# Fitting a minibinder to nicotinamide-nucleotide adenylyltransferase

The target, nicotinamide-nucleotide adenylyltransferase from the TACK group: MDGLLIGRFQPFHLGHLDAVLFGLSRTENLFIGIGSSNKSNERKNPFSAEERTEMIISSIESSMIDRLKIFDIPDVDNHEKWTFEIDQIVPKYDVVFSNDEFTKTLFERRKIDVIPVVLKDREKFSGTNIRNLITDDKNWQDLVPRGTRKVLDKINAIERLKNL

The starting 88-residue minibinder: QRLAGLSPEDARFYYEVARRKFAESPEEREREEGGEATEAEVEAFRAFLAERGIEPADYPLMEEDDEDAEALRQYARKMGALEDERNQ

This is the structural model for those sequences.
Amino acid sequence: MDGLLIGRFQPFHLGHLDAVLFGLSRTENLFIGIGSSNKSNERKNPFSAEERTEMIISSIESSMIDRLKIFDIPDVDNHEKWTFEIDQIVPKYDVVFSNDEFTKTLFERRKIDVIPVVLKDREKFSGTNIRNLITDDKNWQDLVPRGTRKVLDKINAIERLKNL
Amino acid sequence: QRLAGLSPEDARFYYEVARRKFAESPEEREREEGGEATEAEVEAFRAFLAERGIEPADYPLMEEDDEDAEALRQYARKMGALEDERNQ
């Protein structure tokens, strides 16, 4: 059984890592879709798909990497098309891991099972909250894996966010 | 000029899902599960989205503490309150 997990990962944080590890525990292969892959250098999407991919890969143990495949999912102008466009990019998957009601509704319309992911401290692990903390340089390091931290340091994420 | 970004079918989808996602009371939840949005409700929501410039591409992956998510939440509460007053 193979699974699909889609997120923006702006940035990849510890809540996302928990979701990835949950998906890997339930599947043989886990496909990761980087949503809005065509967006970068804007307030809600500051990091490129390449930067987000590096955050994920650097945060996953080498023993699990071979079961994880990462794909860019660009935005579409019609959300009924969105799940079909995903199928053209990602290998066959059997289930989707998501807690998002819009994502759930779109996939369930196609009779694809959506499995909720149990997340701890949901409000704390929000991309919006973490981006705000990075901008202000206030205790954001404890909310992301070391792999994400290394990428954010390398690209000078604080300066990038302050200028957006 | 055309309304920015959404067809009527897309607007209906997002309004109905937003009501379900942001329902806070048993009455709001039951109302959402028991009925389809009216044409007037869909058109009002479509105008709301266009005025705020909320992009359809963000909806499946919108974070709950996003400012657009808060605006959607407040809109859903306002519409529920107006319907409750009309029914009294």

The site has contrasting halves. Binder helix 1 lays F13, Y14 and V17 across a largely hydrophobic target patch around F102, T105 and L106, edged by acidic D100 and E101. A binder loop sets P60 against target W82, then presents acidic side chains to target R8, K44 and R131.

All structures and outcomes here are computed rather than measured, reflecting how a structure prediction rates each mutant's interface. Each mutant is made from the best binder so far, the working design, and compared with it.

## The loop and helix 1

Problem: Evaluate Y59L with P60L: better binder, worse binder, or equivalent?

Solution: A better binder by prediction, so both mutations are kept. Binder position 59 still rests on target F102. L60 keeps target W82 and gains F102, giving up L106 and a backbone hydrogen bond to T103. Leucine may fit this aromatic surface better, though binder E64 and E67 also gain salt bridges to target R122 and R43.

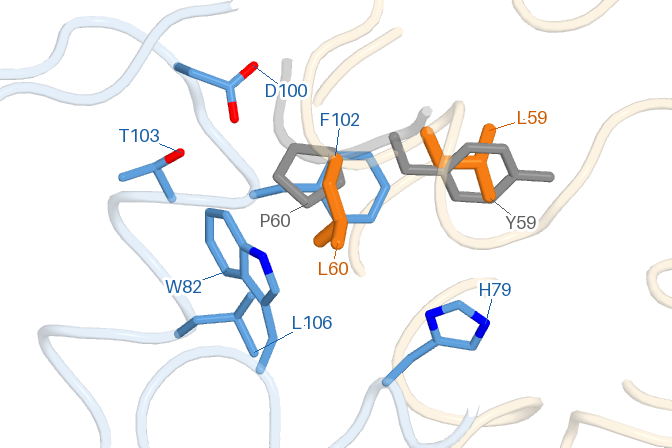
Y59L and P60L, with old side chains gray, new ones orange, and target residues including W82 and F102 blue. These views use one predicted model apiece and draw its polar contacts as dashes; only those that persist from model to model count as bonds in the text.

Problem: If the K21L, D65E mutant were built, would it outbind the working design?

Solution: Probably not; they are predicted to be about even, and the working design stands. Uncharged L21 loses the salt bridge to target D100, while E65 leaves target S126 and T128 for E123. New contacts from binder L60 and L61 may compensate.

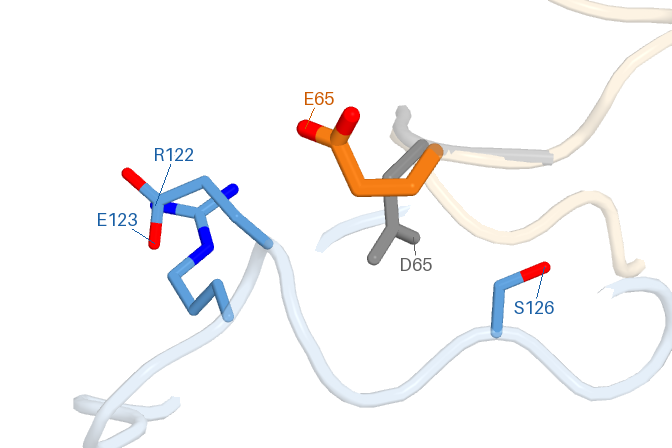
D65E near target R122, E123 and S126, with the old binder laid onto the new pose.

Problem: Would you expect E63D to destabilise the complex?

Solution: No, the modelled complex is stabilised, and D63 stays. Aspartate preserves the salt bridges to target R8 and R131 and the hydrogen bonds to T128, now nestling against T128 instead of G127. The same charge on a shorter side chain plausibly fits more neatly.

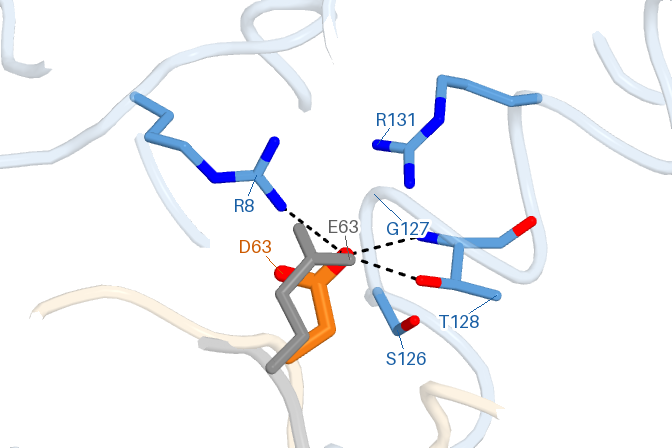
E63D among target R8, G127, T128 and R131.

Problem: Is F13V with K21P a binding upgrade?

Solution: No, it is a large predicted downgrade, with no reliable placement of the binder. Valine probably cannot cover target H79, F102, T105 and L106 as F13 does. Proline removes the charge paired with target D100 and may distort helix 1.

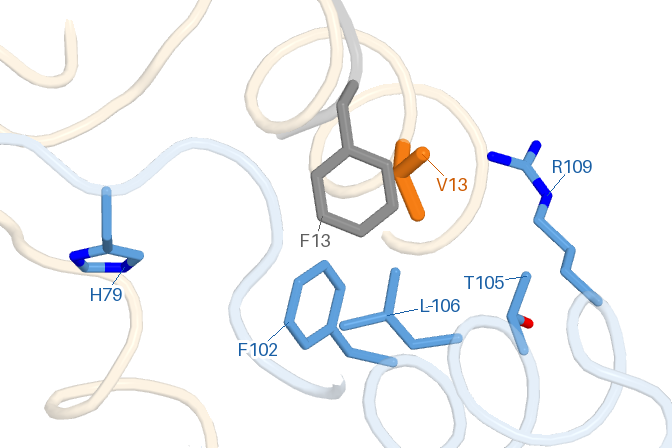
F13V beside target H79, F102, T105 and L106.

Problem: Is F13L with L59I neutral for binding?

Solution: No, it is predicted to be detrimental. I59 still meets target F102, but L13 retains only target L106. Losing the broad ring looks the likelier cause, although the mutations are not separated.

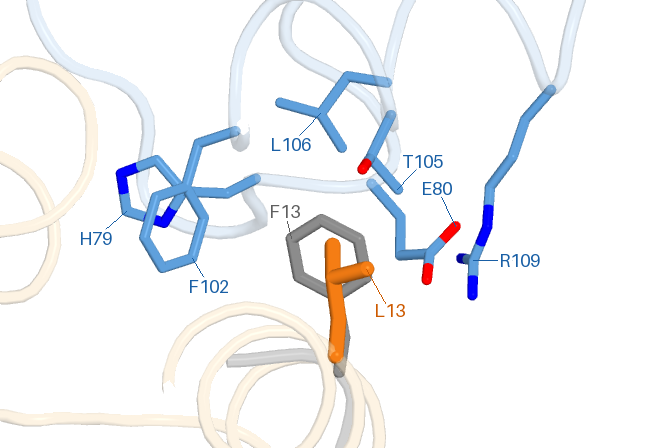
F13L near target H79, F102 and L106.

Problem: Does D10E with A18M make a better, worse or equivalent binder?

Solution: A better one, as computed, and both carry forward. E10 stays against target N78 and H79 but loses its hydrogen bonds to H79. M18, like the alanine, only grazes target F102. Binder L61 gains target W82, but the contacts offer no clear explanation.

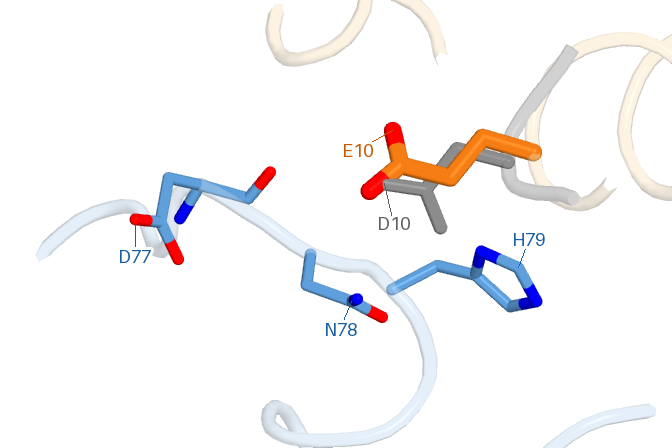
D10E beside target D77, N78 and H79.

## The periphery and helix 4

Problem: Would a binder built with S25T and E51S beat the working design?

Solution: Probably not; it is predicted to fall short. Neither position holds a lasting contact with the target before or after, so the interface does not explain why.

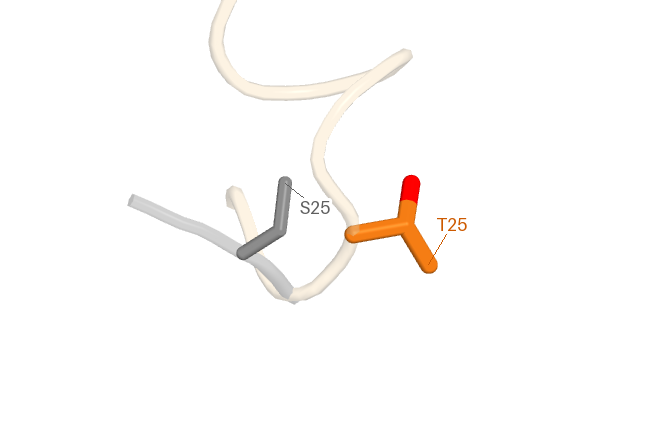
S25T, with no target residue close enough to draw.

Problem: Would you expect E67W with D68W to destabilise the complex?

Solution: Yes, severely, in the prediction. Salt bridges to target R43 and K44 disappear. W67 leans on target K44 and makes a backbone hydrogen bond to T128, while W68 merely brushes target R8. Bulky rings seem poor substitutes for acids beside this basic surface.

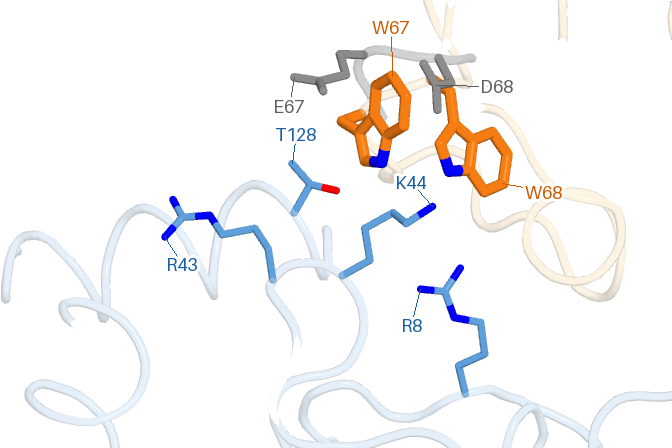
E67W and D68W near target R8, R43, K44 and T128.

Problem: Is E36R with D58S an upgrade for binding?

Solution: Yes, a predicted upgrade, and both join the working design. Position 36 has no stable target partner either way, and S58 gives up a salt bridge to target K39. That bridge appears dispensable, but the gain is unexplained.

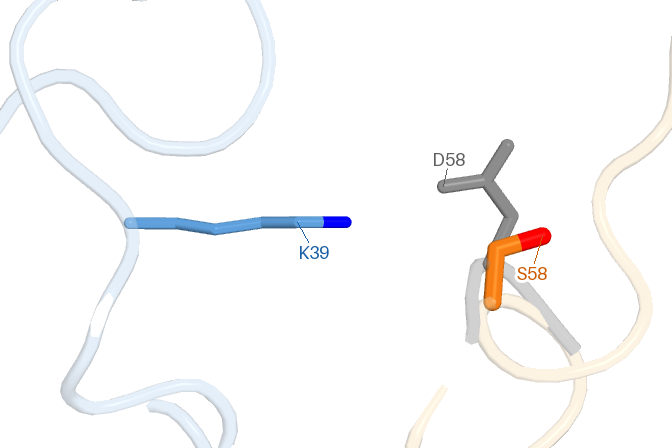
D58S beside target K39.

## The central contacts and helix 2

Problem: Is F13W with D63F a neutral change for binding?

Solution: No, it is computed to be highly detrimental. W13 keeps the same partners, but F63 loses target R8, T128 and R131, only skimming L5 and H16 as the pose shifts. Removing the carboxylate is the likelier cause.

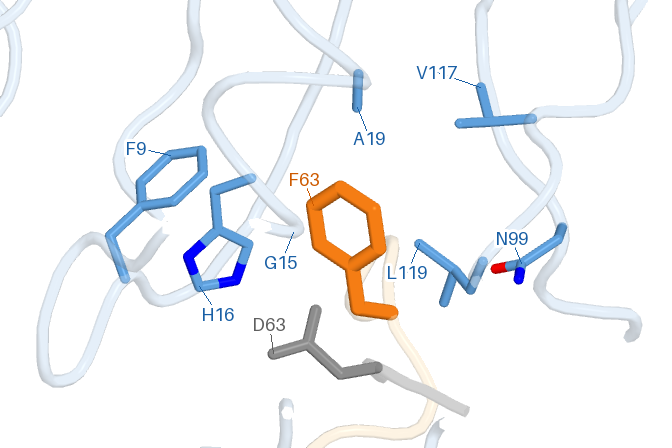
D63F near target F9, G15 and H16, with the old binder laid onto the new pose.

Problem: Evaluate S25T alone: better, worse, or equivalent?

Solution: A worse binder, by prediction. Position 25 still has no settled target contact, yet binder R29 loses a salt bridge to target E101, while binder E64 gains one to target R122. Threonine's branch may act indirectly, by altering the loop before helix 2.

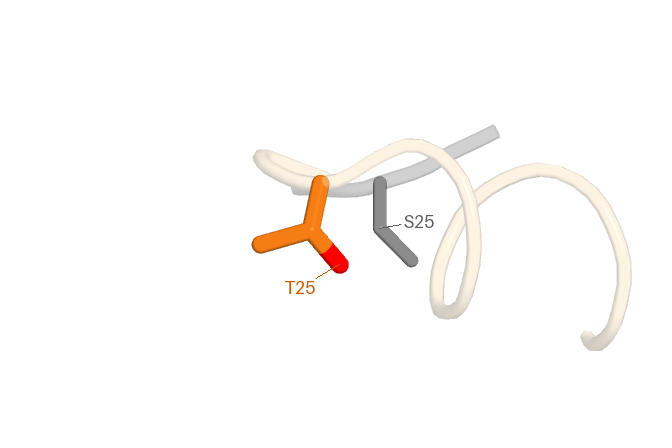
S25T, with no target residue within drawing range.

Problem: Assuming the R29M, L61I mutant were built, would it outbind the working design?

Solution: Probably not; it is expected to fall far short, and no trustworthy pose emerges. Methionine cannot replace the salt bridge to target E101. Isoleucine branches nearer the backbone and may spoil the fit L61 has against target I6, R8 and W82. Either could be responsible.

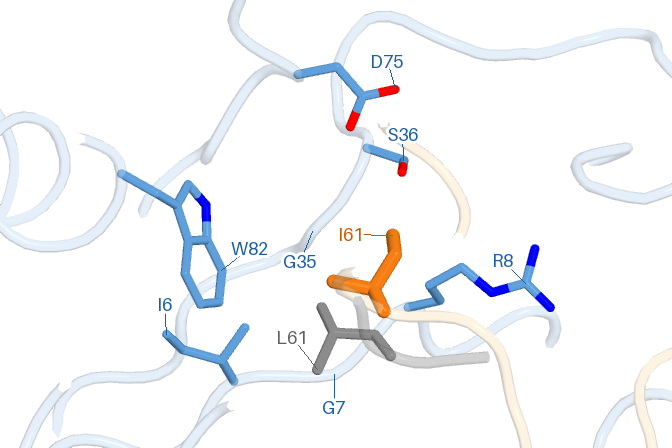
L61I among target I6, G7, R8 and W82.

Problem: Should E28Q with E32Y destabilise the complex?

Solution: No, the computed complex is stabilised, and both are adopted. Neither position engages the target steadily, before or after. Removing acids might ease repulsion within the binder's glutamate-rich stretch, but the contacts cannot tell us.

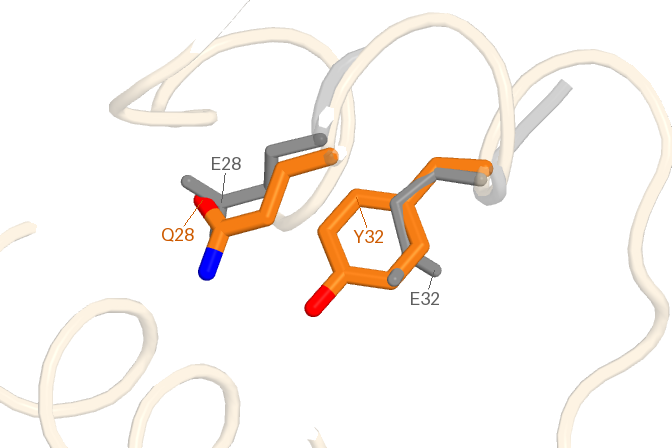
E28Q and E32Y, with no target residue near enough to show.

Problem: Is F13V with D63K an upgrade over the working design?

Solution: No, it is a steep predicted downgrade, leaving the binder's position uncertain. Lysine puts positive charge where aspartate pairs with target R8 and R131, probably causing repulsion, while valine removes the ring covering the hydrophobic patch.

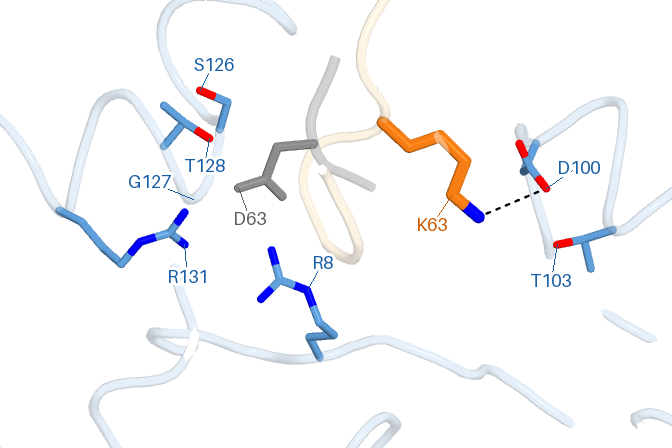
D63K near target R8, T128 and R131.

## The hydrophobic patch and the polar contacts

Problem: Is F13Y with L59I neutral as far as binding goes?

Solution: No, it is strongly detrimental in the model. Y13 leaves target F102, T105, L106 and R109 to lie against D77, N78 and H79, hydrogen bonding to the H79 backbone. I59 loses target F102. The added hydroxyl may draw the ring toward more polar surroundings.

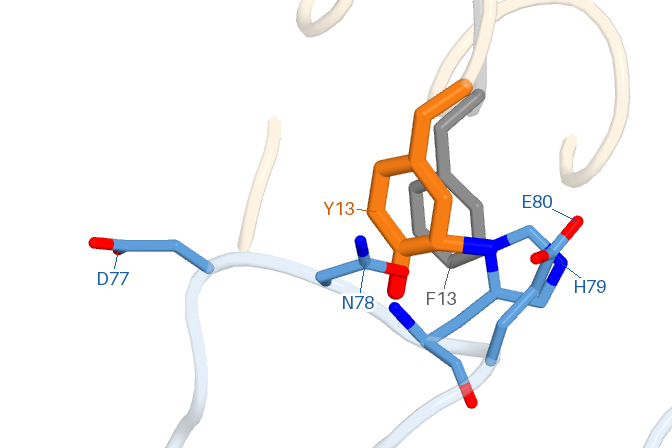
F13Y near target D77, N78 and H79, with the old binder laid onto the new pose.

Problem: Evaluate K21T with E67G: better binder, worse, or equivalent?

Solution: Far worse, as modelled. The mutations remove salt bridges to target D100 and R43, and binder R20 and R29 lose theirs to target E101. Charge pairing thus suffers on both halves of the site, and glycine may also loosen helix 4.

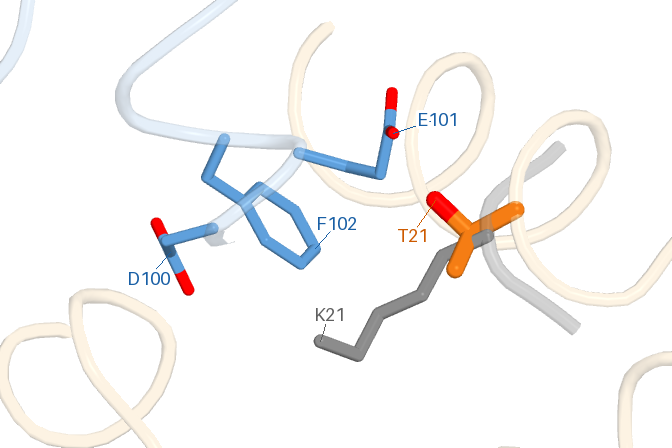
K21T beside target D100, E101 and F102.

Problem: If built, would L59A with D65Q beat the working design?

Solution: Probably not; predicted binding is weaker. A59 no longer reaches target F102, and neighbouring binder L60 loses target W82 and F102. Q65 trades hydrogen bonds with target S126 and N129 for one to the E123 backbone. Thinner packing and rearranged polar contacts may both contribute.

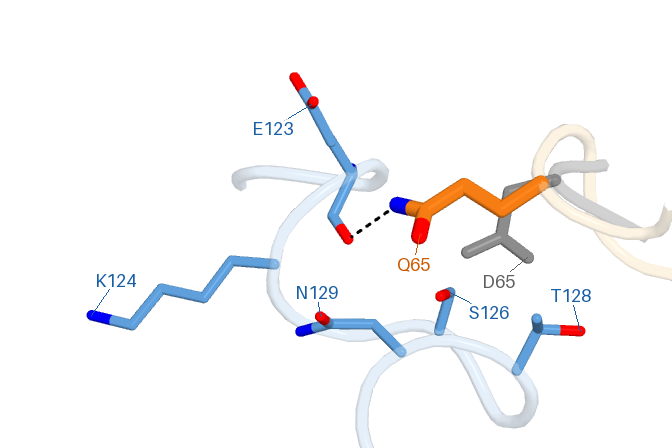
D65Q among target E123, S126, T128 and N129.

Problem: Would you expect V17N with D63E to destabilise the complex?

Solution: Yes, it is predicted to be less stable. N17 gains a hydrogen bond to target T105 but loses E101 and sets a polar amide against F102. E63 keeps its salt bridges, yet reverses an earlier favorable shortening, and binder D65 loses its hydrogen bond to target N129. Both mutations may carry a cost.

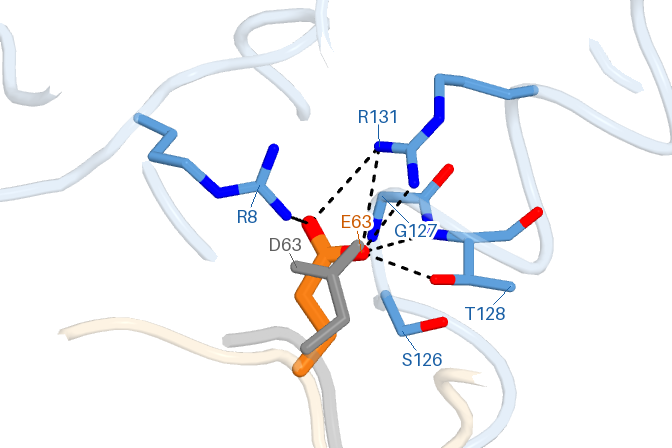
D63E among target R8, G127, T128 and R131.

## The whole interface

The best design is the one reached with E28Q and E32Y, which also carries D10E, A18M, E36R, D58S, Y59L, P60L and E63D. Its interface is modelled with confidence, and its predicted binding is far better than the starting design's.

Its sequence: QRLAGLSPEEARFYYEVMRRKFAESPEQRERYEGGRATEAEVEAFRAFLAERGIEPASLLLMDEDDEDAEALRQYARKMGALEDERNQ

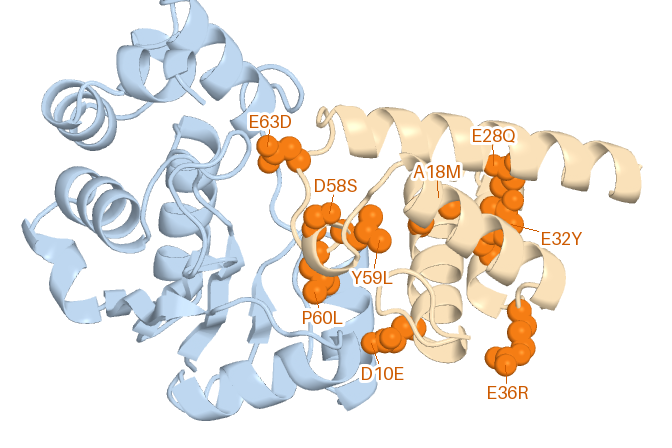
The final complex, with the target pale blue, the binder pale orange, and side chains that differ from the start as orange spheres.

What does this target want? On binder helix 1, the predictions favor phenylalanine at 13, supported by Y14 and V17, over the patch around target F102. Basic side chains at binder 20, 21 and 29 complement target D100 and E101.

In the binder loop, they favor leucines at 59 to 61 against target F102 and W82, then aspartate at 63 between target R8 and R131, the only gain traced to a single mutation. Acids at binder 64 to 68 meet the target's basic and polar surface.

They disfavor replacing binder F13, putting a ring or positive charge at 63, stripping the acids from 67 and 68, and placing proline or glycine in the contacting helices, though these lessons come from paired mutations. Threonine at binder 25 is disfavored on its own, a reminder that positions outside the interface matter too.